Fitting an antibody Fv to a charged site on a DUF167 protein

A surface that mixes arginines, acidic side chains, exposed backbone and hydrophobic patches poses a choice at every contact: pair a charge, offer a hydrogen bond, or cover it with nonpolar atoms. The target here, a DUF167 domain-containing protein from an unclassified Minwuia, presented such a surface to an antibody Fv. All structures were modelled, and every effect on binding was computed from them rather than measured.

Target sequence: MLLHLHVSPGASRSRVEDWRTDPDGTQRLRVRVAAPPEKGKANRAVIRLLADVLNVAPRDIEVVRGEISRAKTVQIAGAEAELRRLLPPQPPSGAQ

Starting Fv: VH: DVQLQESGPSLVKPSQTLSLTCSVTGDSVTSGEWSWIRKFPGNRLEYMGYVNEDGKAYYNPSLKSRISITRDTSKNQYYLDLNSVTTEDTATYYCANLELGYWGQGTLVTVSA VL: DIVLTQSPATLSVTPGNSVSLSCRASQSVLVDFHWYQQKSHESPRLLIKYVVNLHSGIPSRFSGSGSGTDFTLSINSVETEDFGMYFCQQPRGDFDTFGGGTKLEIK

This is the structural model for those sequences.
């Protein structure tokens, strides 16, 4: 499963937020992580948070785009329908 | 294996400060969130607050004027200070890391003249 | 404050029967919702994290469901070791809150 994220480092708590739609129509799951802005630390915190919420091992999650960007894409091993059910409901796609 | 152990007085007089220590082994107090929770007679749980990875504390608004949560990273401990206690502060006090599901054994603190 | 309202306050059950415990949040907590068990003279024990994720070492007869504001803990074929208090908890607001608890007792 590919999952597009918007990551806010330096938060008081790590947690999954709701969805946002970028101007180009890409839907990104907002996440906050309680890690310093150092990119390696933020990426590890994102992986730990998602592994916990999705009930998968950290090794099942890989940052495949945006390693040094707030706009990241992760690849997650597993059945996509099961994984998406564990996340906040994604709004319907399209410009409304 | 993460273990948490509360220590401090079991009896405190009204108007004094209740001071407790949580000793942590198996993980660092600089990793994650470290909380204080209390259970009143009658089985009601109250979240008191936490200290985060950066050492910043966050408090239940009902306690905000009386509570302080601090840590000592060299001892791997964190602390609760609750000022101006009354008999209504009598409870079993727990230190916990809720994210990992670890709780101390709890310590009963009685506030009595 | 996010208020968690548990119902019923007390639930009497014969071992072997199944039960469901309810918790309702005063506003959406998204997926930030957990269940704890506490037996007499013990510390709380994490049962279920993020609505549905069974914690390590918890028997598979426990399960969670729900979303947003309405959540359920189900115990399939209650065993005598399951009697005690059950609390829901949310860490999403400015501070965590717990429900008032459900006492599960032998009928």

The prefixes H: and L: mark the binder's heavy and light chains, and target residues carry no prefix. Numbering runs sequentially along each chain rather than by an antibody scheme. Each variant was built on and compared with the current lead, initially the starting Fv, and its mutations were kept only if it took the lead.

The first variant was H:N52T/L:D96L. H:Asn52 in CDR-H2 had grazed Ser12, and L:Asp96 in CDR-L3 had formed a salt bridge with Arg13. The predicted outcome was a loss of affinity. Threonine still only brushed Ser12, while leucine lay against Arg13 without balancing its charge, the likelier cost.

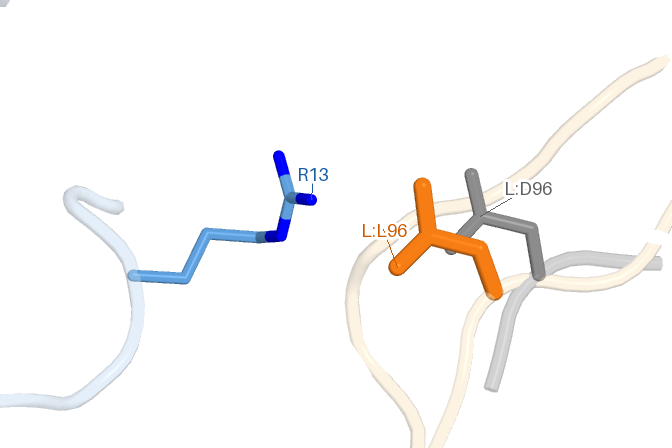
L:D96L is shown beside Arg13, with the old side chain gray, the new one orange and the target blue. In every panel, a dashed line is a polar contact in that particular model; the description keeps to bonds found in a majority of the models.

L:L30F/L:D96G replaced the same aspartate and a CDR-L1 leucine resting on Glu17. Modelled engagement faded sharply. No reliable pose emerged, so removing the salt bridge was only a plausible cause.

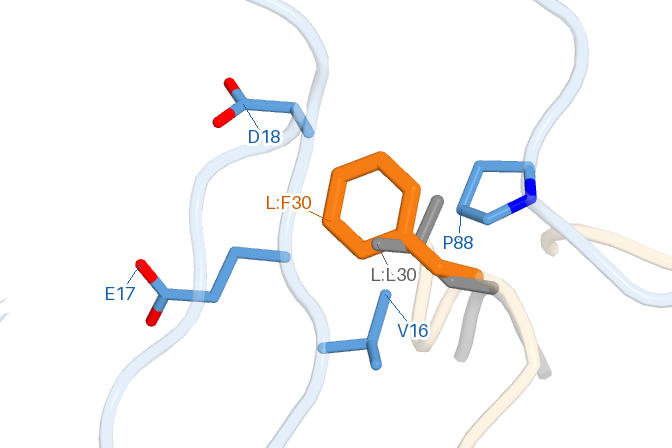
L:L30F is shown with Val16, Glu17, Asp18 and Pro88.

H:E53Y/L:D96P again changed the partner of Arg13, along with a CDR-H2 glutamate that had no steady contact. This binder was predicted to stick less well than the current lead. Tyrosine reached Ala34, Ala35 and Pro36, and proline touched Arg13, but that arginine lost its salt bridge and its hydrogen bond from H:Tyr47. Added packing apparently could not replace those polar partners.

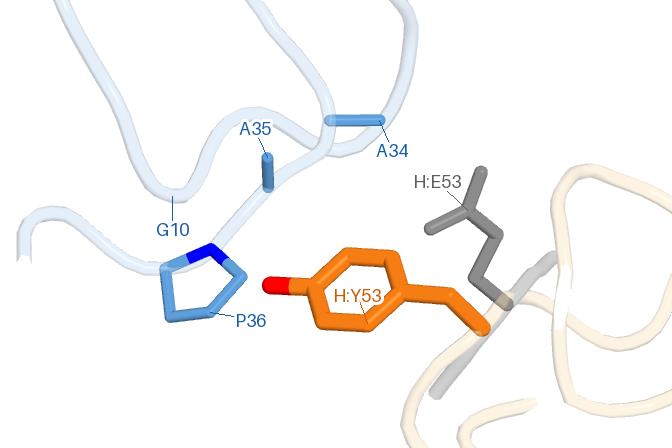
H:E53Y is shown with Ala34, Ala35 and Pro36.

L:K49T/L:P91T altered a framework lysine paired with Asp52 and a CDR-L3 proline whose backbone hydrogen-bonded to Arg13. Computed binding came out far weaker. The Fv could not be placed with confidence, leaving the lost charge pair and a reshaped loop as untested explanations.

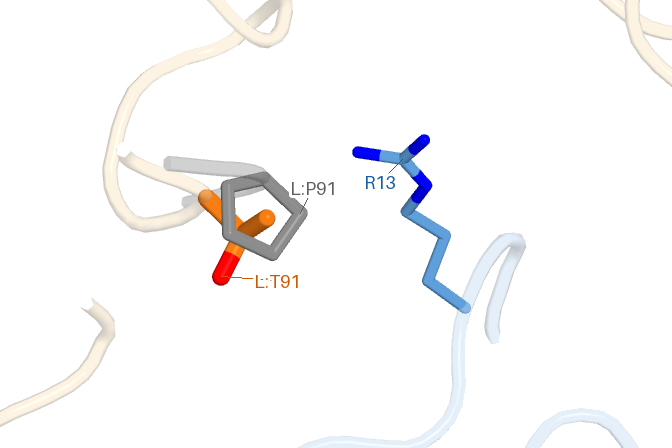
L:P91T is shown near Arg13, with the variant laid onto the earlier design's pose.

H:E33I/L:D32G removed two acids. H:Glu33 in CDR-H1 had lain against Arg13 in a salt bridge, while L:Asp32 in CDR-L1 had skimmed Arg15 and Val16. The prediction was a large loss of affinity, with no dependable pose. Isoleucine may have deprived Arg13 of a needed polar partner.

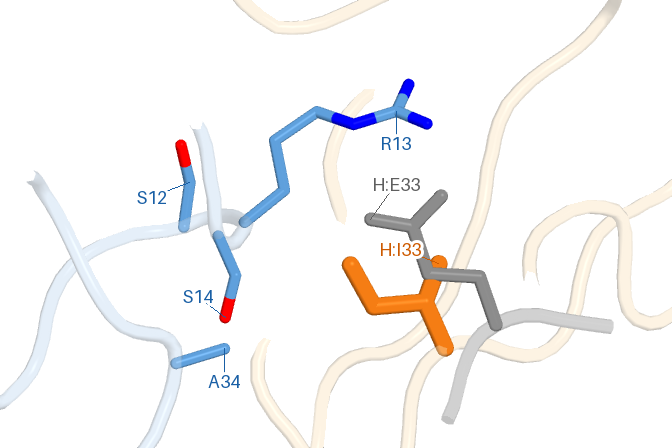
H:E33I is shown with Ser12, Arg13, Ser14 and Ala34.

L:V31M/L:R92N changed a CDR-L1 valine touching Pro88 and a CDR-L3 arginine. That arginine had paired with Glu17 and hydrogen-bonded to the Val16 backbone and, through its own backbone, to Arg15. Predicted engagement fell steeply. Without a trustworthy pose, contacts could not explain why.

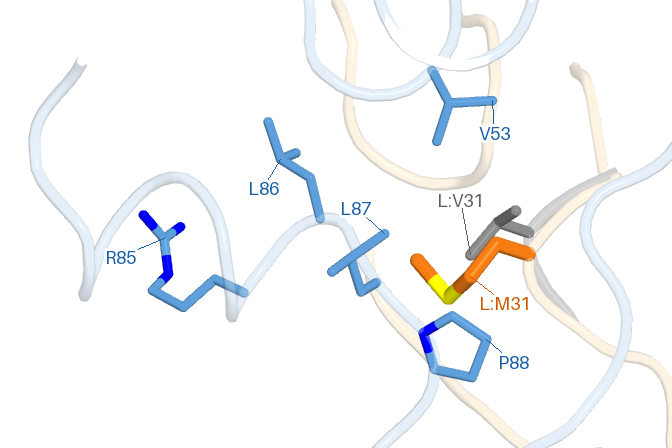
L:V31M is shown with Val53, Leu86, Leu87 and Pro88.

H:E33Q/L:V52K exchanged the glutamate paired with Arg13 for its amide, and replaced a CDR-L2 valine that scarcely reached Leu86. The binder was predicted to stick better and became the current lead. Glutamine hydrogen-bonded to Arg13 and the Ser12 backbone, while lysine lay along Leu86 and bonded to the Arg85 backbone. Either could have driven the gain, but a neutral polar residue seemed sufficient at H:33 with L:Asp96 still supplying a charge.

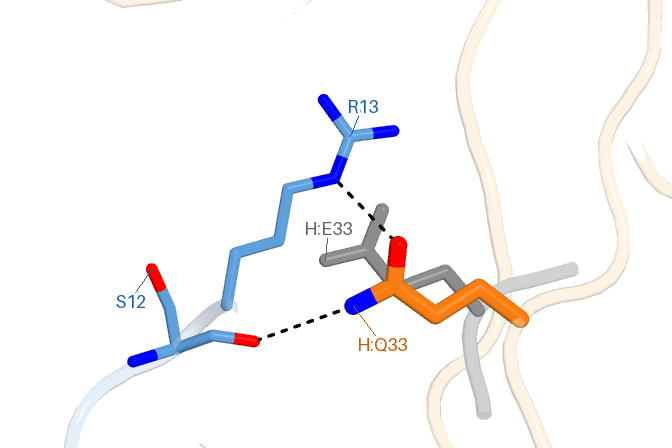
H:E33Q is shown with Ser12 and Arg13.

L:D32N/L:R92Y addressed the strand from Arg15 to Glu17. The aspartate had hardly touched it, and the arginine, though paired with Glu17, had held its positive charge near Arg15. Computed binding came out stronger, and both mutations were kept. Asparagine settled against Arg15 and Val16 and hydrogen-bonded to the Val16 backbone. Tyrosine retained the backbone bond to Arg15 and covered both Arg15 and Glu17. Neutral residues probably suited a strand where opposite charges sat side by side.

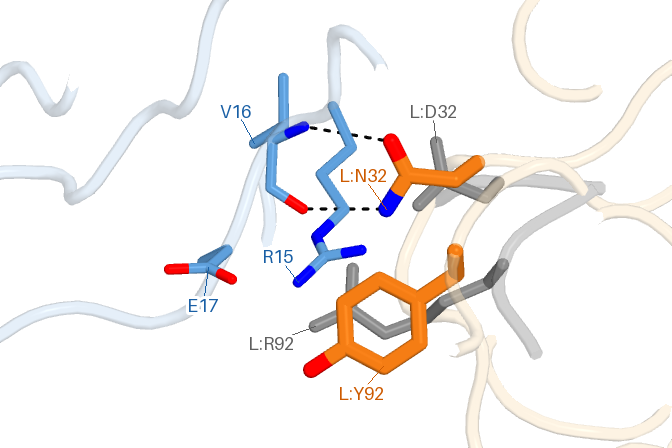
L:D32N/L:R92Y is shown with Arg15, Val16 and Glu17.

L:Y50F/L:Y92L replaced that new tyrosine and another in CDR-L2, which rested on the helix residues Leu49, Asp52 and Val53. Affinity was predicted to drop. Phenylalanine preserved the helix contacts, whereas leucine lost Glu17 and the backbone bond to Arg15, making it the likelier cause.

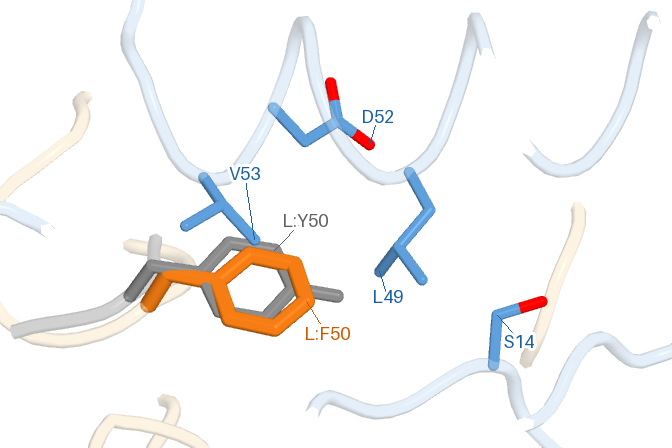
L:Y50F is shown with Leu49, Asp52 and Val53.

L:K52V/L:N53R reverted the lysine lying on Leu86 and changed its neighbour, which had touched Asn55 and hydrogen-bonded to the backbones of Asp52 and Val53. Modelled engagement weakened greatly. Arginine gained a salt bridge with Asp52 but lost the Val53 bond, and valine only brushed Arg85 and Leu86. The new charge pair apparently could not repay the looser fit.

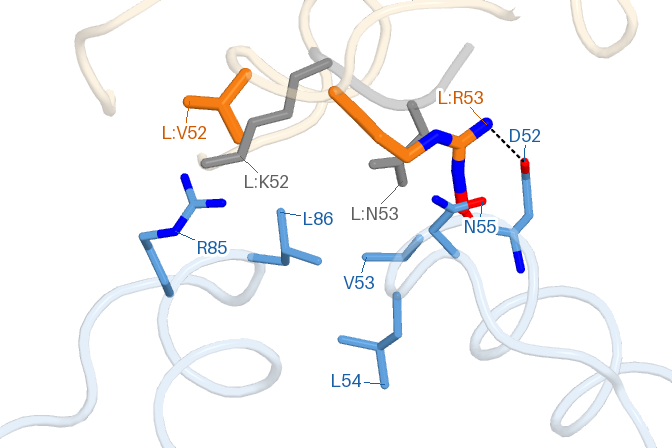
L:K52V/L:N53R is shown with Asp52, Val53, Asn55, Arg85 and Leu86.

H:Y58Q/L:Y92W changed the CDR-H2 tyrosine against Ser12 and the tyrosine over Arg15 and Glu17. This binder was expected to stick far worse than the current lead. Both replacements kept the same partners, so the contacts did not explain the loss.

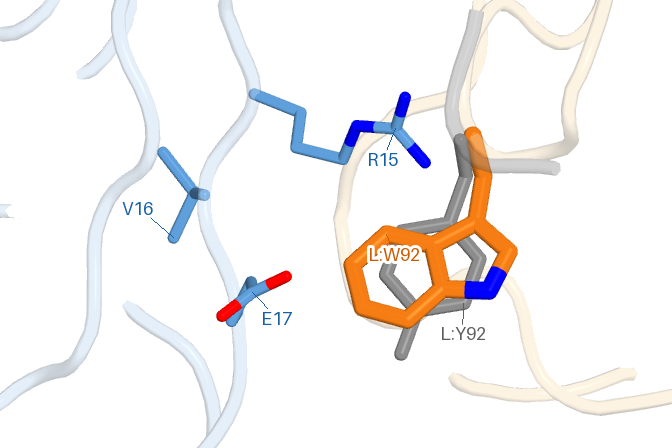
L:Y92W is shown with Arg15, Val16 and Glu17.

H:N52R/L:L30S replaced an asparagine that by then hydrogen-bonded to the Ala34 backbone, and the leucine on Glu17. Predicted binding came out stronger, making this the current lead. Arginine bonded to the backbones of Ala11 and Ser12, and serine stayed against Glu17 while bonding to its backbone. Elsewhere, L:Ser67 met Pro89. Both mutations plausibly helped by satisfying exposed backbone, though neither was tested alone.

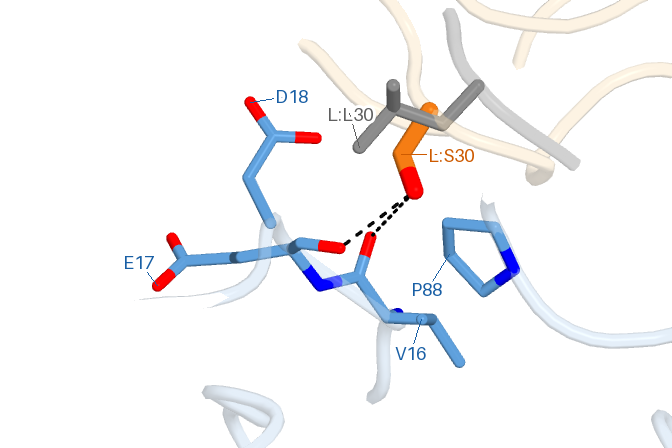
L:L30S is shown with Val16, Glu17, Asp18 and Pro88.

L:S30Y/L:P91E changed that serine on Glu17 and the proline, which now only grazed Arg13. The predicted outcome was a large loss of affinity. Glutamate formed a salt bridge with Arg13 and tyrosine covered Glu17 and Asp18, but the bond to the Glu17 backbone vanished. H:Arg52 also let go of Ala11, and L:Lys52 of Leu86, suggesting that the larger residues shifted the fit.

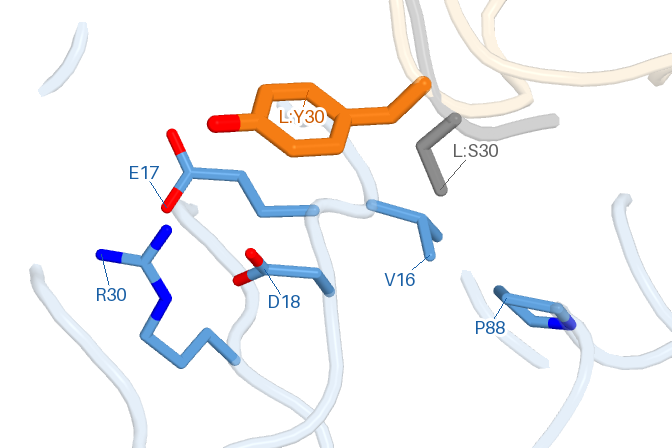
L:S30Y is shown with Val16, Glu17, Asp18 and Arg30.

H:Y58R/L:Y92R put arginines in place of the tyrosines on Ser12 and on Arg15 and Glu17. Computed engagement faded sharply. L:Arg92 regained its Glu17 salt bridge but again approached Arg15, while H:Arg58 hardly met Ser12 and H:Arg52 lost its bonds to the target backbone. Crowded positive charge may have been responsible.

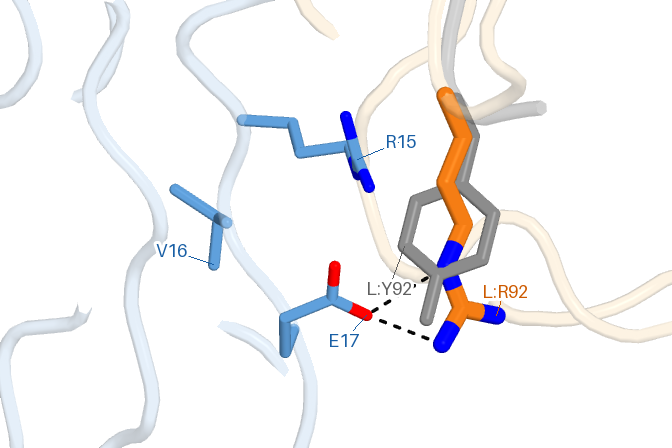
L:Y92R is shown with Arg15, Val16 and Glu17.

L:S30A/L:Y50W trimmed the serine bonded to Glu17 and enlarged the ring on Asp52 and Val53. The binder was predicted to hold less well than the current lead. Tryptophan added contact with Leu49 and a hydrogen bond to Asp52, but alanine lost the bond to the Glu17 backbone, which perhaps mattered more.

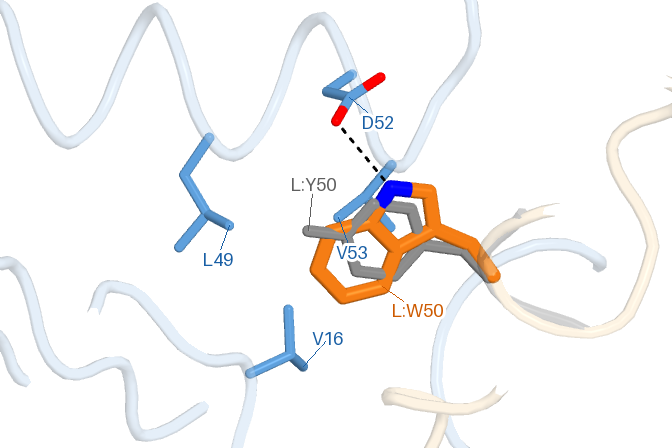
L:Y50W is shown with Leu49, Asp52 and Val53.

L:V31M/L:Y92E replaced the valine touching Val16 and Pro88 and the tyrosine spanning Arg15 and Glu17. Modelled binding came out far weaker, with no credible pose. Methionine may have been too long, or glutamate repelled by Glu17, but both L:V31M variants also changed L:92, so the effects could not be separated.

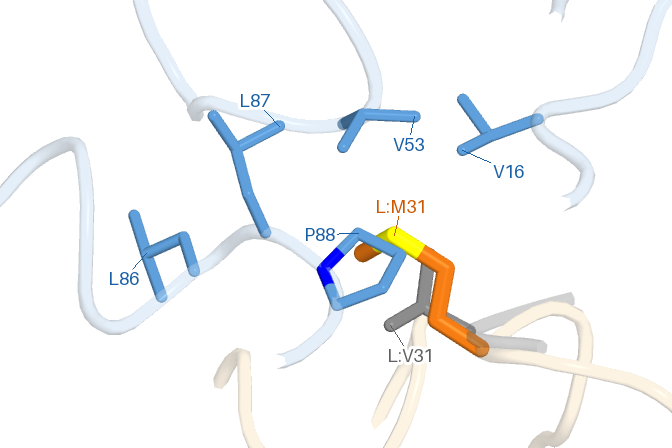
L:V31M is shown with Val16, Val53, Leu87 and Pro88.

H:E53S/L:S30A removed a glutamate now paired with Arg48, together with the serine hydroxyl at Glu17. A loss of affinity was predicted. H:Ser53 found no steady partner, and alanine again touched Glu17 without a hydrogen bond. Either missing polar contact could have contributed.

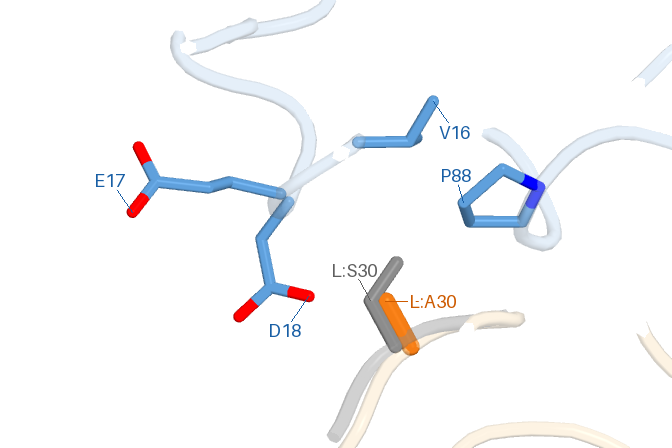
L:S30A is shown with Val16, Glu17, Asp18 and Pro88.

H:Y58W/L:Y92D revisited the tyrosines on Ser12 and on Arg15 and Glu17. Predicted engagement dropped steeply. Aspartate formed a salt bridge with Arg15 but gave up the ring's packing and the backbone bond, while tryptophan made no lasting contact. A charge pair again seemed a poor substitute for close fit.

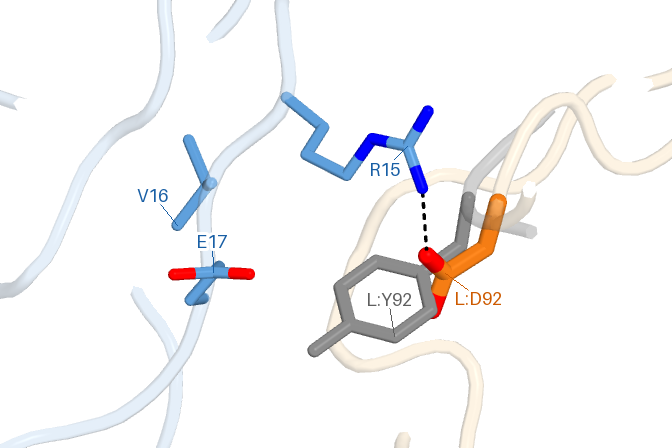
L:Y92D is shown with Arg15, Val16 and Glu17.

The best design overall carried H:E33Q/H:N52R/L:L30S/L:D32N/L:V52K/L:R92Y. It was predicted to bind far better than the starting Fv, and its interface was modelled with confidence.

Final Fv: VH: DVQLQESGPSLVKPSQTLSLTCSVTGDSVTSGQWSWIRKFPGNRLEYMGYVREDGKAYYNPSLKSRISITRDTSKNQYYLDLNSVTTEDTATYYCANLELGYWGQGTLVTVSA VL: DIVLTQSPATLSVTPGNSVSLSCRASQSVSVNFHWYQQKSHESPRLLIKYVKNLHSGIPSRFSGSGSGTDFTLSINSVETEDFGMYFCQQPYGDFDTFGGGTKLEIK

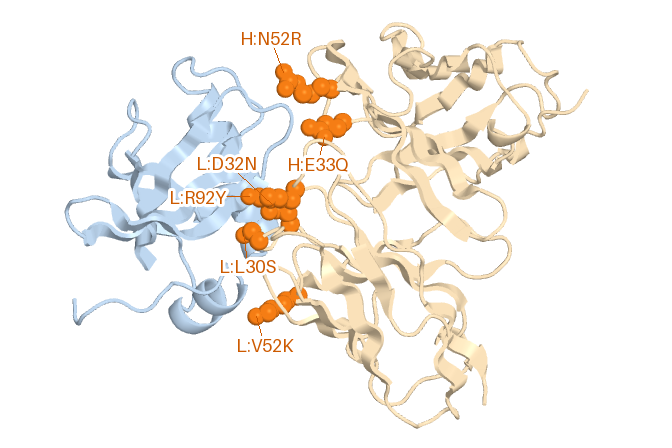
The whole final complex is shown with the target pale blue, the binder pale orange and the side chains that differ from the start as orange spheres.

For this target, the predictions favored a polar cradle for Arg13, with an acid at L:Asp96 and hydrogen bonds from H:Gln33 and H:Tyr47. The same target loop was held by the rings of H:Tyr50 and H:Tyr58 and by a long hydrogen-bond donor, H:Arg52. Along the strand from Arg15 to Glu17, they favored neutral residues: small, polar L:Ser30 and L:Asn32 for the backbone, compact L:Val31 against Val16 and Pro88, and L:Tyr92 across the charges. At the helices, they favored the ring of L:Tyr50, backbone bonds from L:Lys52 and L:Asn53, and salt bridges from L:Lys49 to Asp52 and H:Glu53 to Arg48.

Because mutations came in pairs, these preferences remained inferences. The predictions weighed against stripping Arg13 of polar partners, placing large rings at L:30, replacing the tyrosines at H:58 and L:92, and trading backbone hydrogen bonds for a new salt bridge.